Q: The target is small ribosomal subunit protein bS16 from Actinomycetes: MSTRIRLKRTGKIHDPQYRVVVVDQRKKRDGEAIEELGYYNPNPNPSLIHINSERVQHWLSLGAQPSDPVLVLLKITGDWQKFKGLPGAEGTLKMPEQKVSAQKKIEEASDEAQALKAKHAADEVGE

The starting binder is a nanobody: QVQLQESGGGLVQAGGSLRLSCAASGNSEVLALAGWYRQAPGKEREFVAAILMDHGTHYADSVKGRFTISRDNAKNTVYLQMNSLKPEDTAVYYCASLIRDYWGQGTQVTVSS

Co-folded model of the target and the binder:
């Protein structure tokens, strides 16, 4: 299987953000993700985290290999236990229900902005 | 430049306790996903515990109920409280920034009977 699940660092040097992404190890073009499965934004208080469990399960079932930090993250969320059929599939995340809804809305807006930035960069942005 | 500084290791009798500290220089996000690993002589490095900011933790089965990982955001520091220590806990303990793939130099923990 040539797919991996990695953390992708985005944002600015002083304002880093992270995406959980599926990538192809046999890349023809550098770095473009097949799919984004979630995000982690450490800047707000409380910090924002979201993992799309359904899409994670899909890619794991296809043999995608999580990197060590992603594996640890999925063990904290419970998604690894769900995939393996182990106890603890509910995870240990401490997330209020109301904030989960806001995080989903933020995640959707962030995904759209990221897609627009990728299109803009592909049109030639840097020198 | 990021540096991880471990401290708190030492020699302790079985049943005793130690608290390891891992202080990070640089941005607080360095320890956003942080972990403790350990390596005993002649063995591979093994996972001990991890923490995702204030959101969650995970522990190896061999240390559940005895070890507690925590963090102090104001000090940009992650801790490993080790209770009920056993001789098999003897190892070099490494702090890691899993989010940035940085590792400390390790601190020796030795548990005698």
């Amino acid at each position: 299987m040539s797919t991996r699940i990695r953390l992708k660092r985005t944002g600015k040097i002083h304002d880093p953000q992270y995406r959980v992404v599926v990538v192809d190890q046999r890349k023809k073009r550098d770095g473009e993700a097949i799919e984004e499965l979630g995000y982690y934004n450490p800047n707000p208080n409380p910090s924002l985290i979201h993992i799309n469990s359904e899409r994670v399960q899909h890619w794991l079932s296809l043999g995608a290999q999580p990197s060590d930090p992603v594996l640890v993250l999925l063990k904290i969320t419970g998604d690894w236990q769900k995939f393996k059929g182990l106890p603890g599939a509910e995870g240990t995340l401490k997330m209020p229900e109301q904030k989960v809804s806001a995080q989903k809305k933020i995640e959707e807006a962030s995904d759209e902005a990221q897609a627009l930035k990728a299109k803009h960069a592909a049109d030639e942005v840097g020198e | 430049q990021v540096q991880l500084q471990e401290s708190g290791g030492g020699l302790v009798q079985a049943g005793g306790s130690l608290r390891l500290s891992c202080a990070a220089s640089g941005n607080s996000e360095v320890l956003a996903l942080a972990g403790w690993y350990r390596q005993a002589p002649g063995k591979e490095r093994e996972f001990v515990a991890a923490i995702l900011m204030d959101h969650g933790t995970h522990y190896a089965d061999s240390v559940k109920g005895r070890f507690t990982i925590s963090r102090d955001n104001a000090k940009n520091t992650v801790y490993l409280q080790m209770n009920s220590l056993k001789p098999e806990d003897t190892a070099v303990y490494y702090c890691a920034s899993l989010i940035r793939d940085y590792w400390g130099q390790g601190t020796q923990v030795t548990v005698s009977s």

Where do they meet?

A: The site spans the target's strands (Arg9, Tyr18, Tyr40, Ile49), a helical patch from Asp68 to Ile76, and loops at Pro42 to Ser47 and Thr92 to Lys94. Numbering is sequential along each chain, with no antibody scheme. Every structure and outcome here is a computed prediction, not a laboratory measurement.

Q: The starting design is our template until a step improves on it. How does A50P with D54P, both in CDR2, rank against it?

A: Below it, in the prediction. Pro50 rests against target Val72 and Pro54 against target Pro46 and Lys94, where the old residues made only glancing contact. But the binder shifts, losing backbone hydrogen bonds to target Thr92 and Lys94. The prolines may restrict the backbone too much.

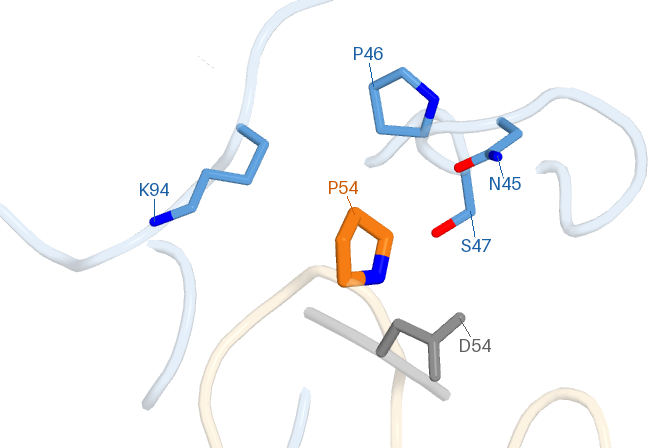
D54P beside target Pro46 and Lys94, with the old side chain gray, the new one orange and target residues blue. Throughout, dashed lines are the polar contacts of just the one model drawn; a bond that most other predictions lack is treated as absent in the text.

Q: Is the L52K, L98F variant a tighter or looser binder?

A: Far looser, as modelled, with no reliable bound arrangement. In the template, Leu52 lies against target Tyr40 and Ile49, and Leu98 in CDR3 against target Val72. Burying lysine's charge or accommodating phenylalanine's ring could each be costly.

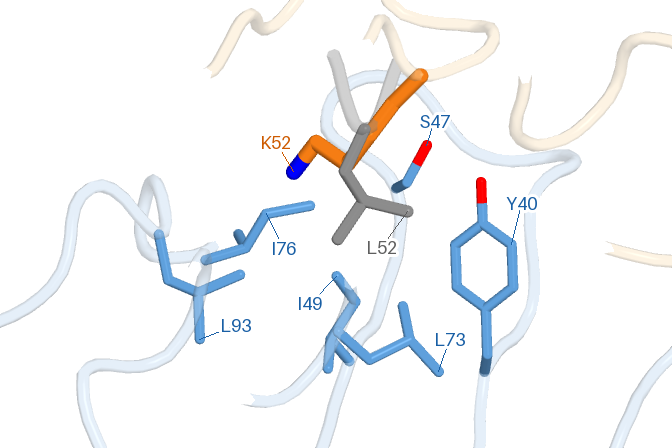
L52K among target Tyr40, Ile49, Leu73 and Ile76.

Q: Does L52F with H55T gain or lose affinity?

A: It is predicted to lose a great deal, and cannot be placed with confidence. Phenylalanine may crowd the space Leu52 fills. Threonine may fall short of the reach of His55, which hydrogen-bonds to target Ser47 and touches target Ile49 and Leu93.

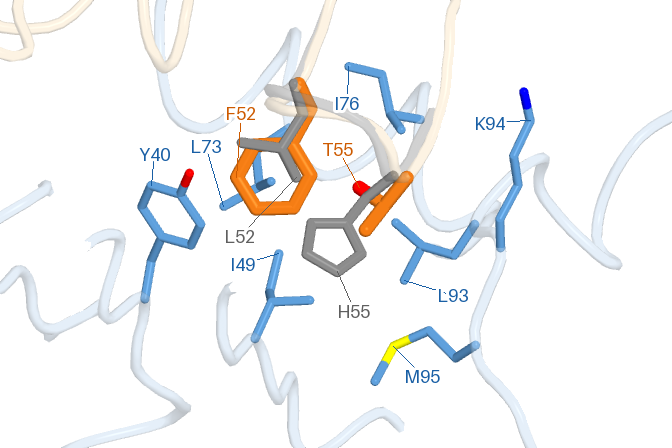
H55T and L52F near target Tyr40, Ile49 and Leu93.

Q: Do the CDR3 mutations L98W and R100L sacrifice binding strength?

A: Yes, much of the predicted strength goes, and no convincing complex forms. Removing Arg100 should relieve repulsion from target Arg9, but tryptophan may be too large for Leu98's place against target Val72. Their effects cannot be separated.

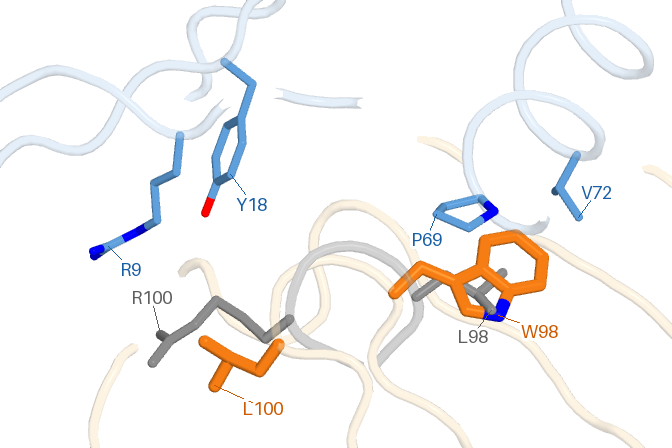
L98W and R100L near target Arg9, Tyr18, Pro69 and Val72.

Q: Does the L52I, H55W variant hold on more tightly?

A: Seemingly not; its modelled grip loosens sharply and its position becomes uncertain. Isoleucine branches closer to the backbone than leucine, and tryptophan is much bigger than histidine, so either could upset the fit around target Ile49, which both original residues touch.

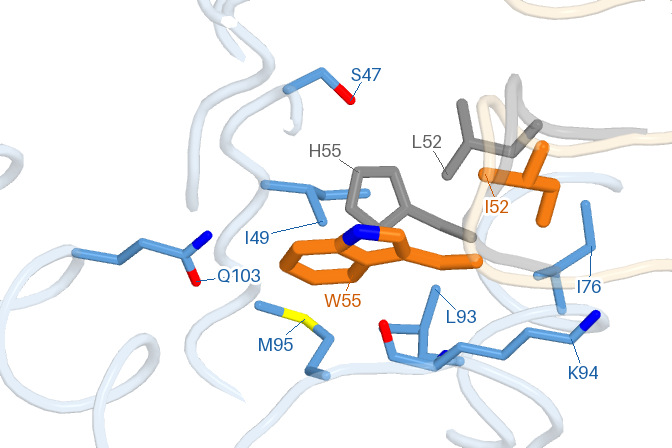
H55W and L52I near target Ser47, Ile49 and Leu93.

Q: Is complex formation favoured or disfavoured by D54Y with I99F?

A: Strongly disfavoured in the prediction, leaving no trustworthy contacts to inspect. Template Asp54 only grazes target Lys94, whereas Ile99 in CDR3 sits against target Tyr18. A rigid ring might disturb that packing, though this step isolates neither mutation.

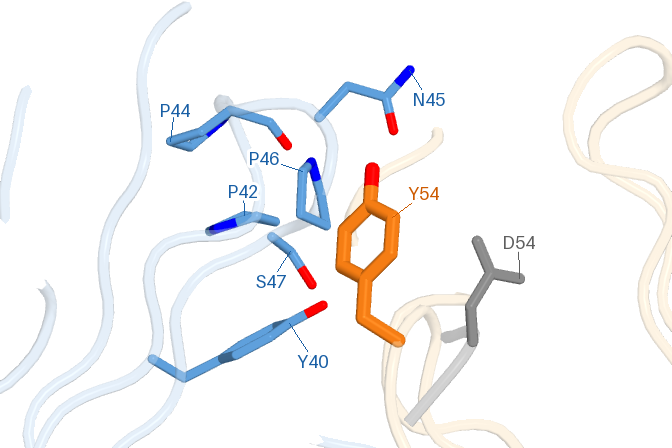
D54Y beside target Tyr40, Pro42 and Pro44 to Ser47.

Q: How should A32L with L33P, in CDR1, be ranked?

A: Far below the template, with no settled placement predicted. Ala32 touches target Tyr40, and Leu33 touches target Pro69. Leucine adds bulk at the first contact, while proline shortens the reach at the second and may distort the loop.

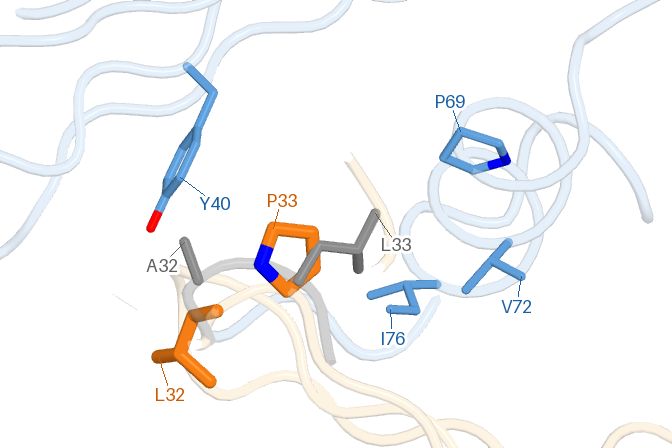
L33P and A32L near target Tyr40, Pro69 and Val72.

Q: Is binding tighter or looser with A32S and M53W?

A: Neither; predicted affinity roughly matches the template, which stays. Ser32 keeps alanine's contact with target Tyr40 and adds a hydrogen bond. In CDR2, Met53's packing on that tyrosine gives way to Trp53 against target Ser47. Binder Leu52 picks up target Leu73 while binder His55 leaves target Ile49, so the changes may cancel.

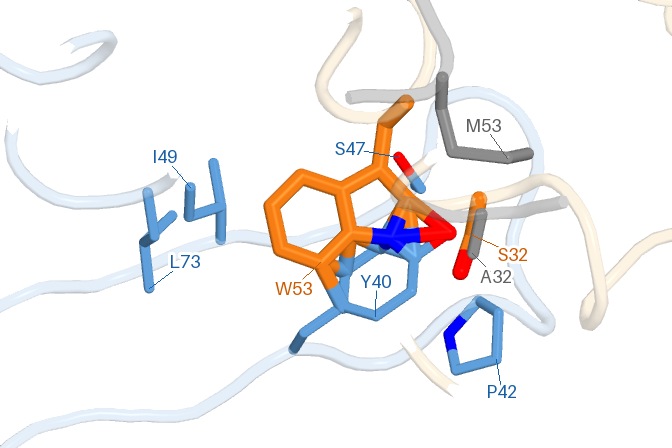
M53W and A32S near target Tyr40, Pro42 and Ser47.

Q: Tell me whether M53Q with I99L gains or loses affinity.

A: It gains predicted affinity and becomes the template. Gln53 trades methionine's packing for a hydrogen bond from its backbone to target Tyr40, and Leu99 reaches that tyrosine as well as target Tyr18. The binder shifts: its Ala32 now makes a backbone hydrogen bond to target Tyr40 and touches target Pro42, and its Leu33 reaches target Leu73. A better fit around Tyr40 plausibly outweighs binder His55 losing a hydrogen bond to target Ser47, but neither mutation can take sole credit.

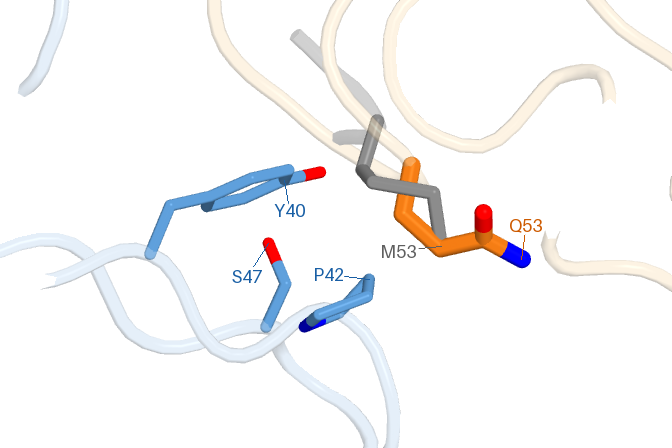
M53Q beside target Tyr40, Pro42 and Ser47.

Q: On this template, do L98Y and L99Y sacrifice strength?

A: Yes, severely, by prediction, and no dependable complex emerges. The two leucines cover target Pro69, Val72, Tyr18 and Tyr40. Tyrosines bring wider rings and hydroxyls needing partners, which this largely nonpolar surface may not accommodate.

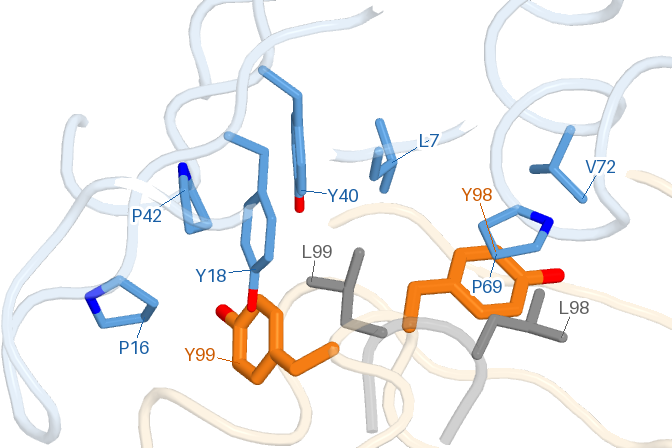
L98Y and L99Y near target Tyr18, Tyr40, Pro69 and Val72.

Q: Does L33Y with L52I give a firmer hold?

A: Seemingly not; the computed hold weakens and the binder sits differently. Tyr33 keeps target Pro69 but exchanges target Leu73 for Asp68 and Val72. Ile52 keeps target Tyr40 but exchanges target Ile76 for Pro69. The leucines' shape appears to matter beyond their being hydrophobic.

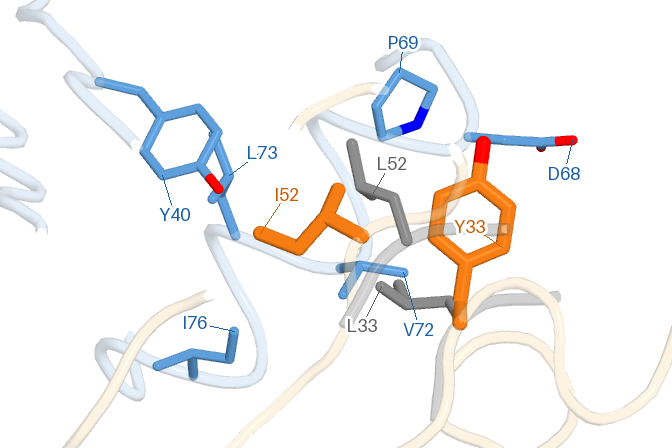
L52I and L33Y near target Tyr40, Pro69, Leu73 and Ile76.

Q: Do H58W and L99W favour or disfavour the complex?

A: They heavily disfavour it in the model, which finds no secure placement. His58 in CDR2 leans on target Lys75, and Leu99 on target Tyr18 and Tyr40. Tryptophan may be too bulky at 99, consistent with the other rings tried there, though position 58 could contribute.

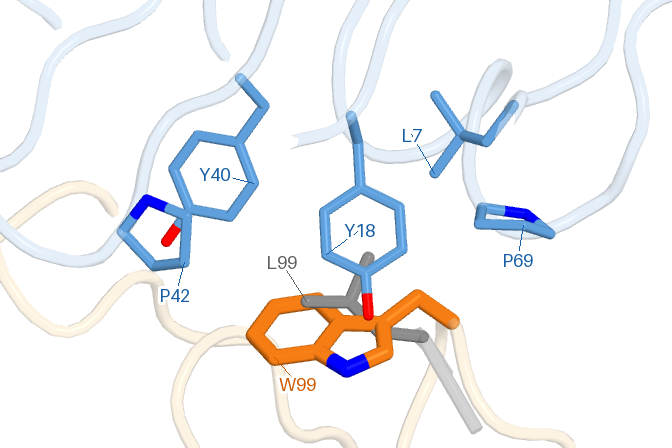
L99W among target Leu7, Tyr18 and Tyr40.

Q: Where does L98I with L99F rank?

A: Far below the template in predicted binding, with its position unresolved. Both mutations stay hydrophobic, so shape is the likelier problem: different branching against target Pro69 and Val72, or a flat ring against target Tyr18 and Tyr40.

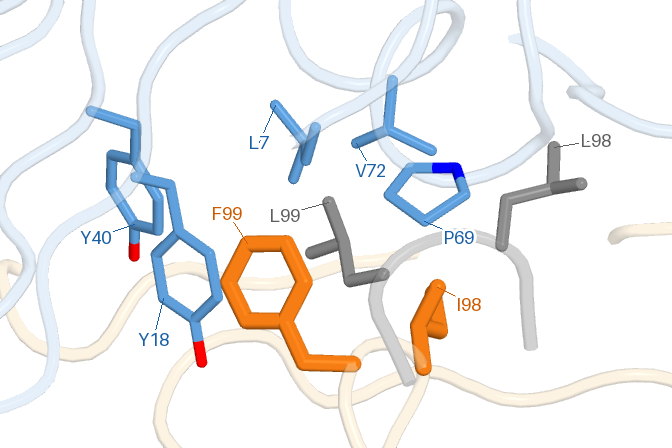
L99F and L98I near target Tyr18, Tyr40, Pro69 and Val72.

Q: Is the E29W, A50W variant tighter or looser?

A: Looser, as computed. In CDR1, Trp29 keeps contact with target Pro16 but forfeits glutamate's salt bridge to target Arg9 and hydrogen bond to target Tyr18. Trp50 spreads beyond target Val72 to Asp68, Leu71 and Lys75. New hydrogen bonds appear elsewhere, but binder Ala32 and Leu33 lose contacts, and the additions apparently cannot repay CDR1's losses.

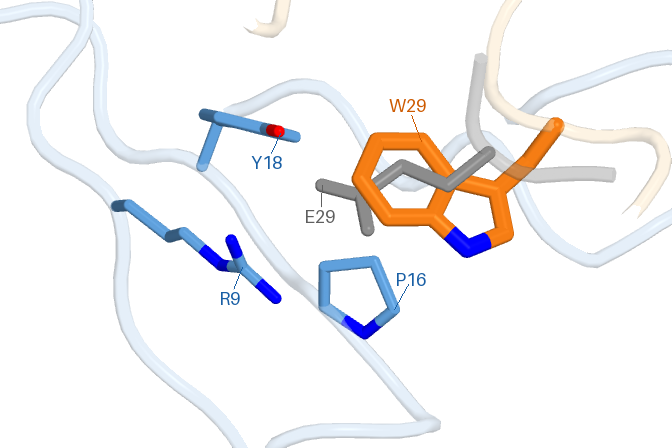
E29W beside target Arg9, Pro16 and Tyr18.

Q: Does A32Y with D54Y gain or lose affinity?

A: It gains, according to the prediction, and is carried forward as the template. Tyr32 keeps alanine's contacts with target Tyr40 and Pro42. Where Asp54 engaged target Pro46 and Ser47, Tyr54 lies along the target loop from Asn43 to Pro46, holding Ser47 through backbone hydrogen bonds. Aromatic rings often suit proline-rich surfaces, which may explain the gain, though both mutations could contribute. Binder framework Arg45 also gains a salt bridge to target Asp68, and binder His55 a hydrogen bond to target Asn45. D54Y fared badly alongside I99F on the starting design, so a losing pair need not condemn both members.

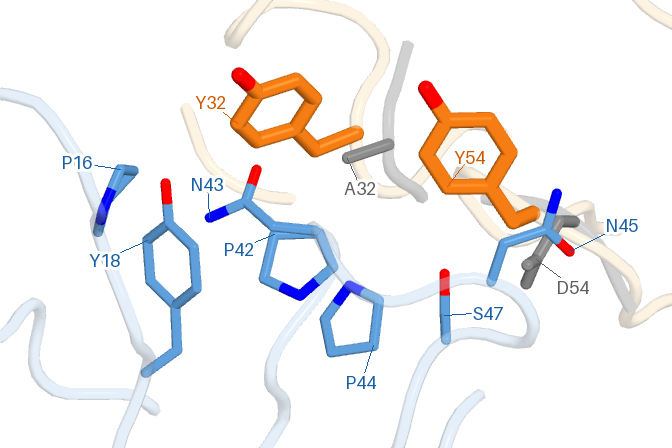
D54Y and A32Y near target Pro42 to Asn45 and Ser47.

Q: Do H55G and H58S sacrifice binding strength?

A: No, predicted strength is about preserved, and the template stays. Gly55 gives up histidine's contacts with target Asn45, Pro46 and Lys94, and Ser58 only brushes target Lys75 and Ile76. The salt bridge to target Asp68 also goes, while binder Leu33 gains target Val72. Both histidines seem less important here than their contacts suggest.

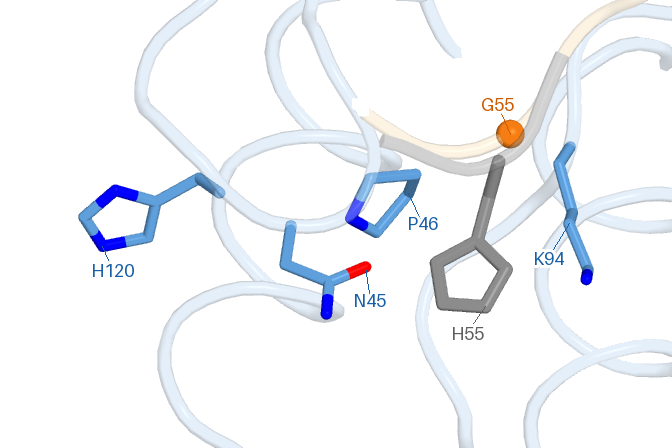
H55G beside target Asn45, Pro46 and Lys94.

Q: Does the L52Q, L98Y variant grip more tightly?

A: Seemingly not; its expected grip is far weaker, with no credible bound position. Template Leu52 nestles among target Tyr40, Ser47, Ile49 and Ile76, and Leu98 against target Pro69 and Val72. Both mutations put polar groups where they may be costly to bury.

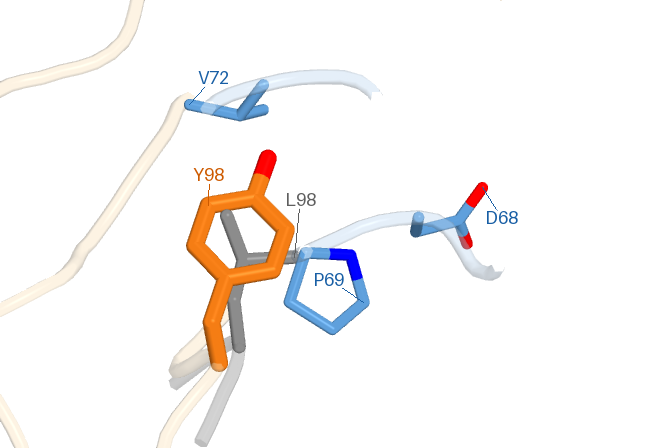
L98Y beside target Asp68, Pro69 and Val72.

Q: Is complex formation favoured or disfavoured by Y32K with A50P?

A: Greatly disfavoured, as modelled, and the binder has no clear placement. Lysine may replace Tyr32 poorly against target Pro42, while proline may strain the backbone where Ala50 meets target Val72. Without dependable new contacts, the cause remains open.

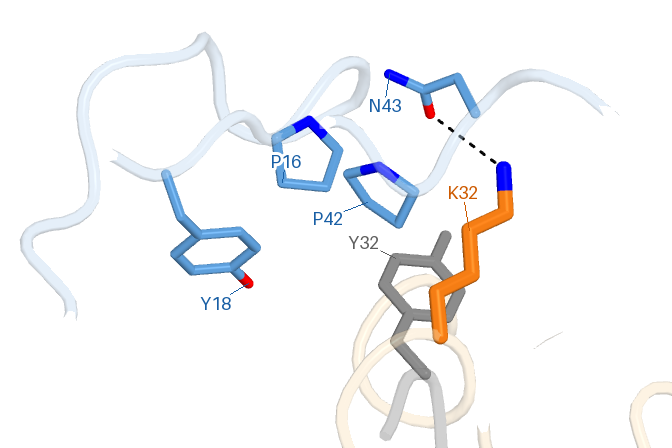
Y32K near target Pro16, Tyr18, Pro42 and Asn43.

Q: Which design comes out best overall?

A: The one carrying A32Y, M53Q, D54Y and I99L. It is predicted to bind far better than the start, with moderate confidence in its interface: QVQLQESGGGLVQAGGSLRLSCAASGNSEVLYLAGWYRQAPGKEREFVAAILQYHGTHYADSVKGRFTISRDNAKNTVYLQMNSLKPEDTAVYYCASLLRDYWGQGTQVTVSS

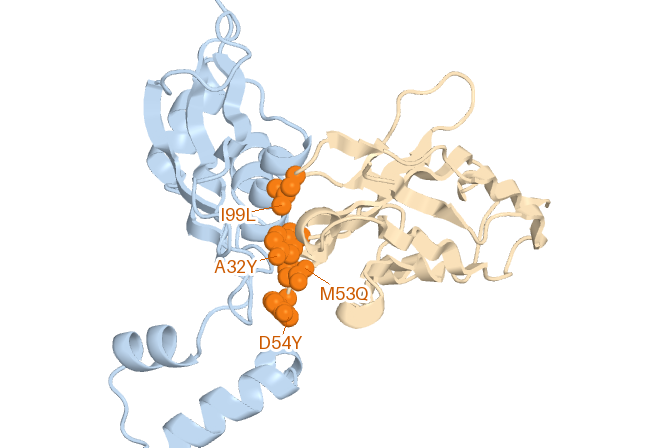
The final complex, with the target pale blue, the binder pale orange and the side chains changed from the start as orange spheres.

Q: What does this target want from a binder?

A: The predictions favour leucines at binder positions 33, 52, 98 and 99, fitted against the target's helical patch and its Tyr18, Tyr40 and Ile49. Around them, they favour binder Tyr32 and Gln53, whose backbones hydrogen-bond to target Tyr40, and binder Tyr54 along the proline-rich loop. They also support keeping binder Glu29 opposite target Arg9 and a small alanine at 50, while the histidines at 55 and 58 can shrink.

They disfavour aromatic rings at 98 or 99, prolines at 33, 50 or 54, and every replacement tried for Leu52 or Leu98, even isoleucine. All these mutations come in pairs, so each single-position preference remains an inference.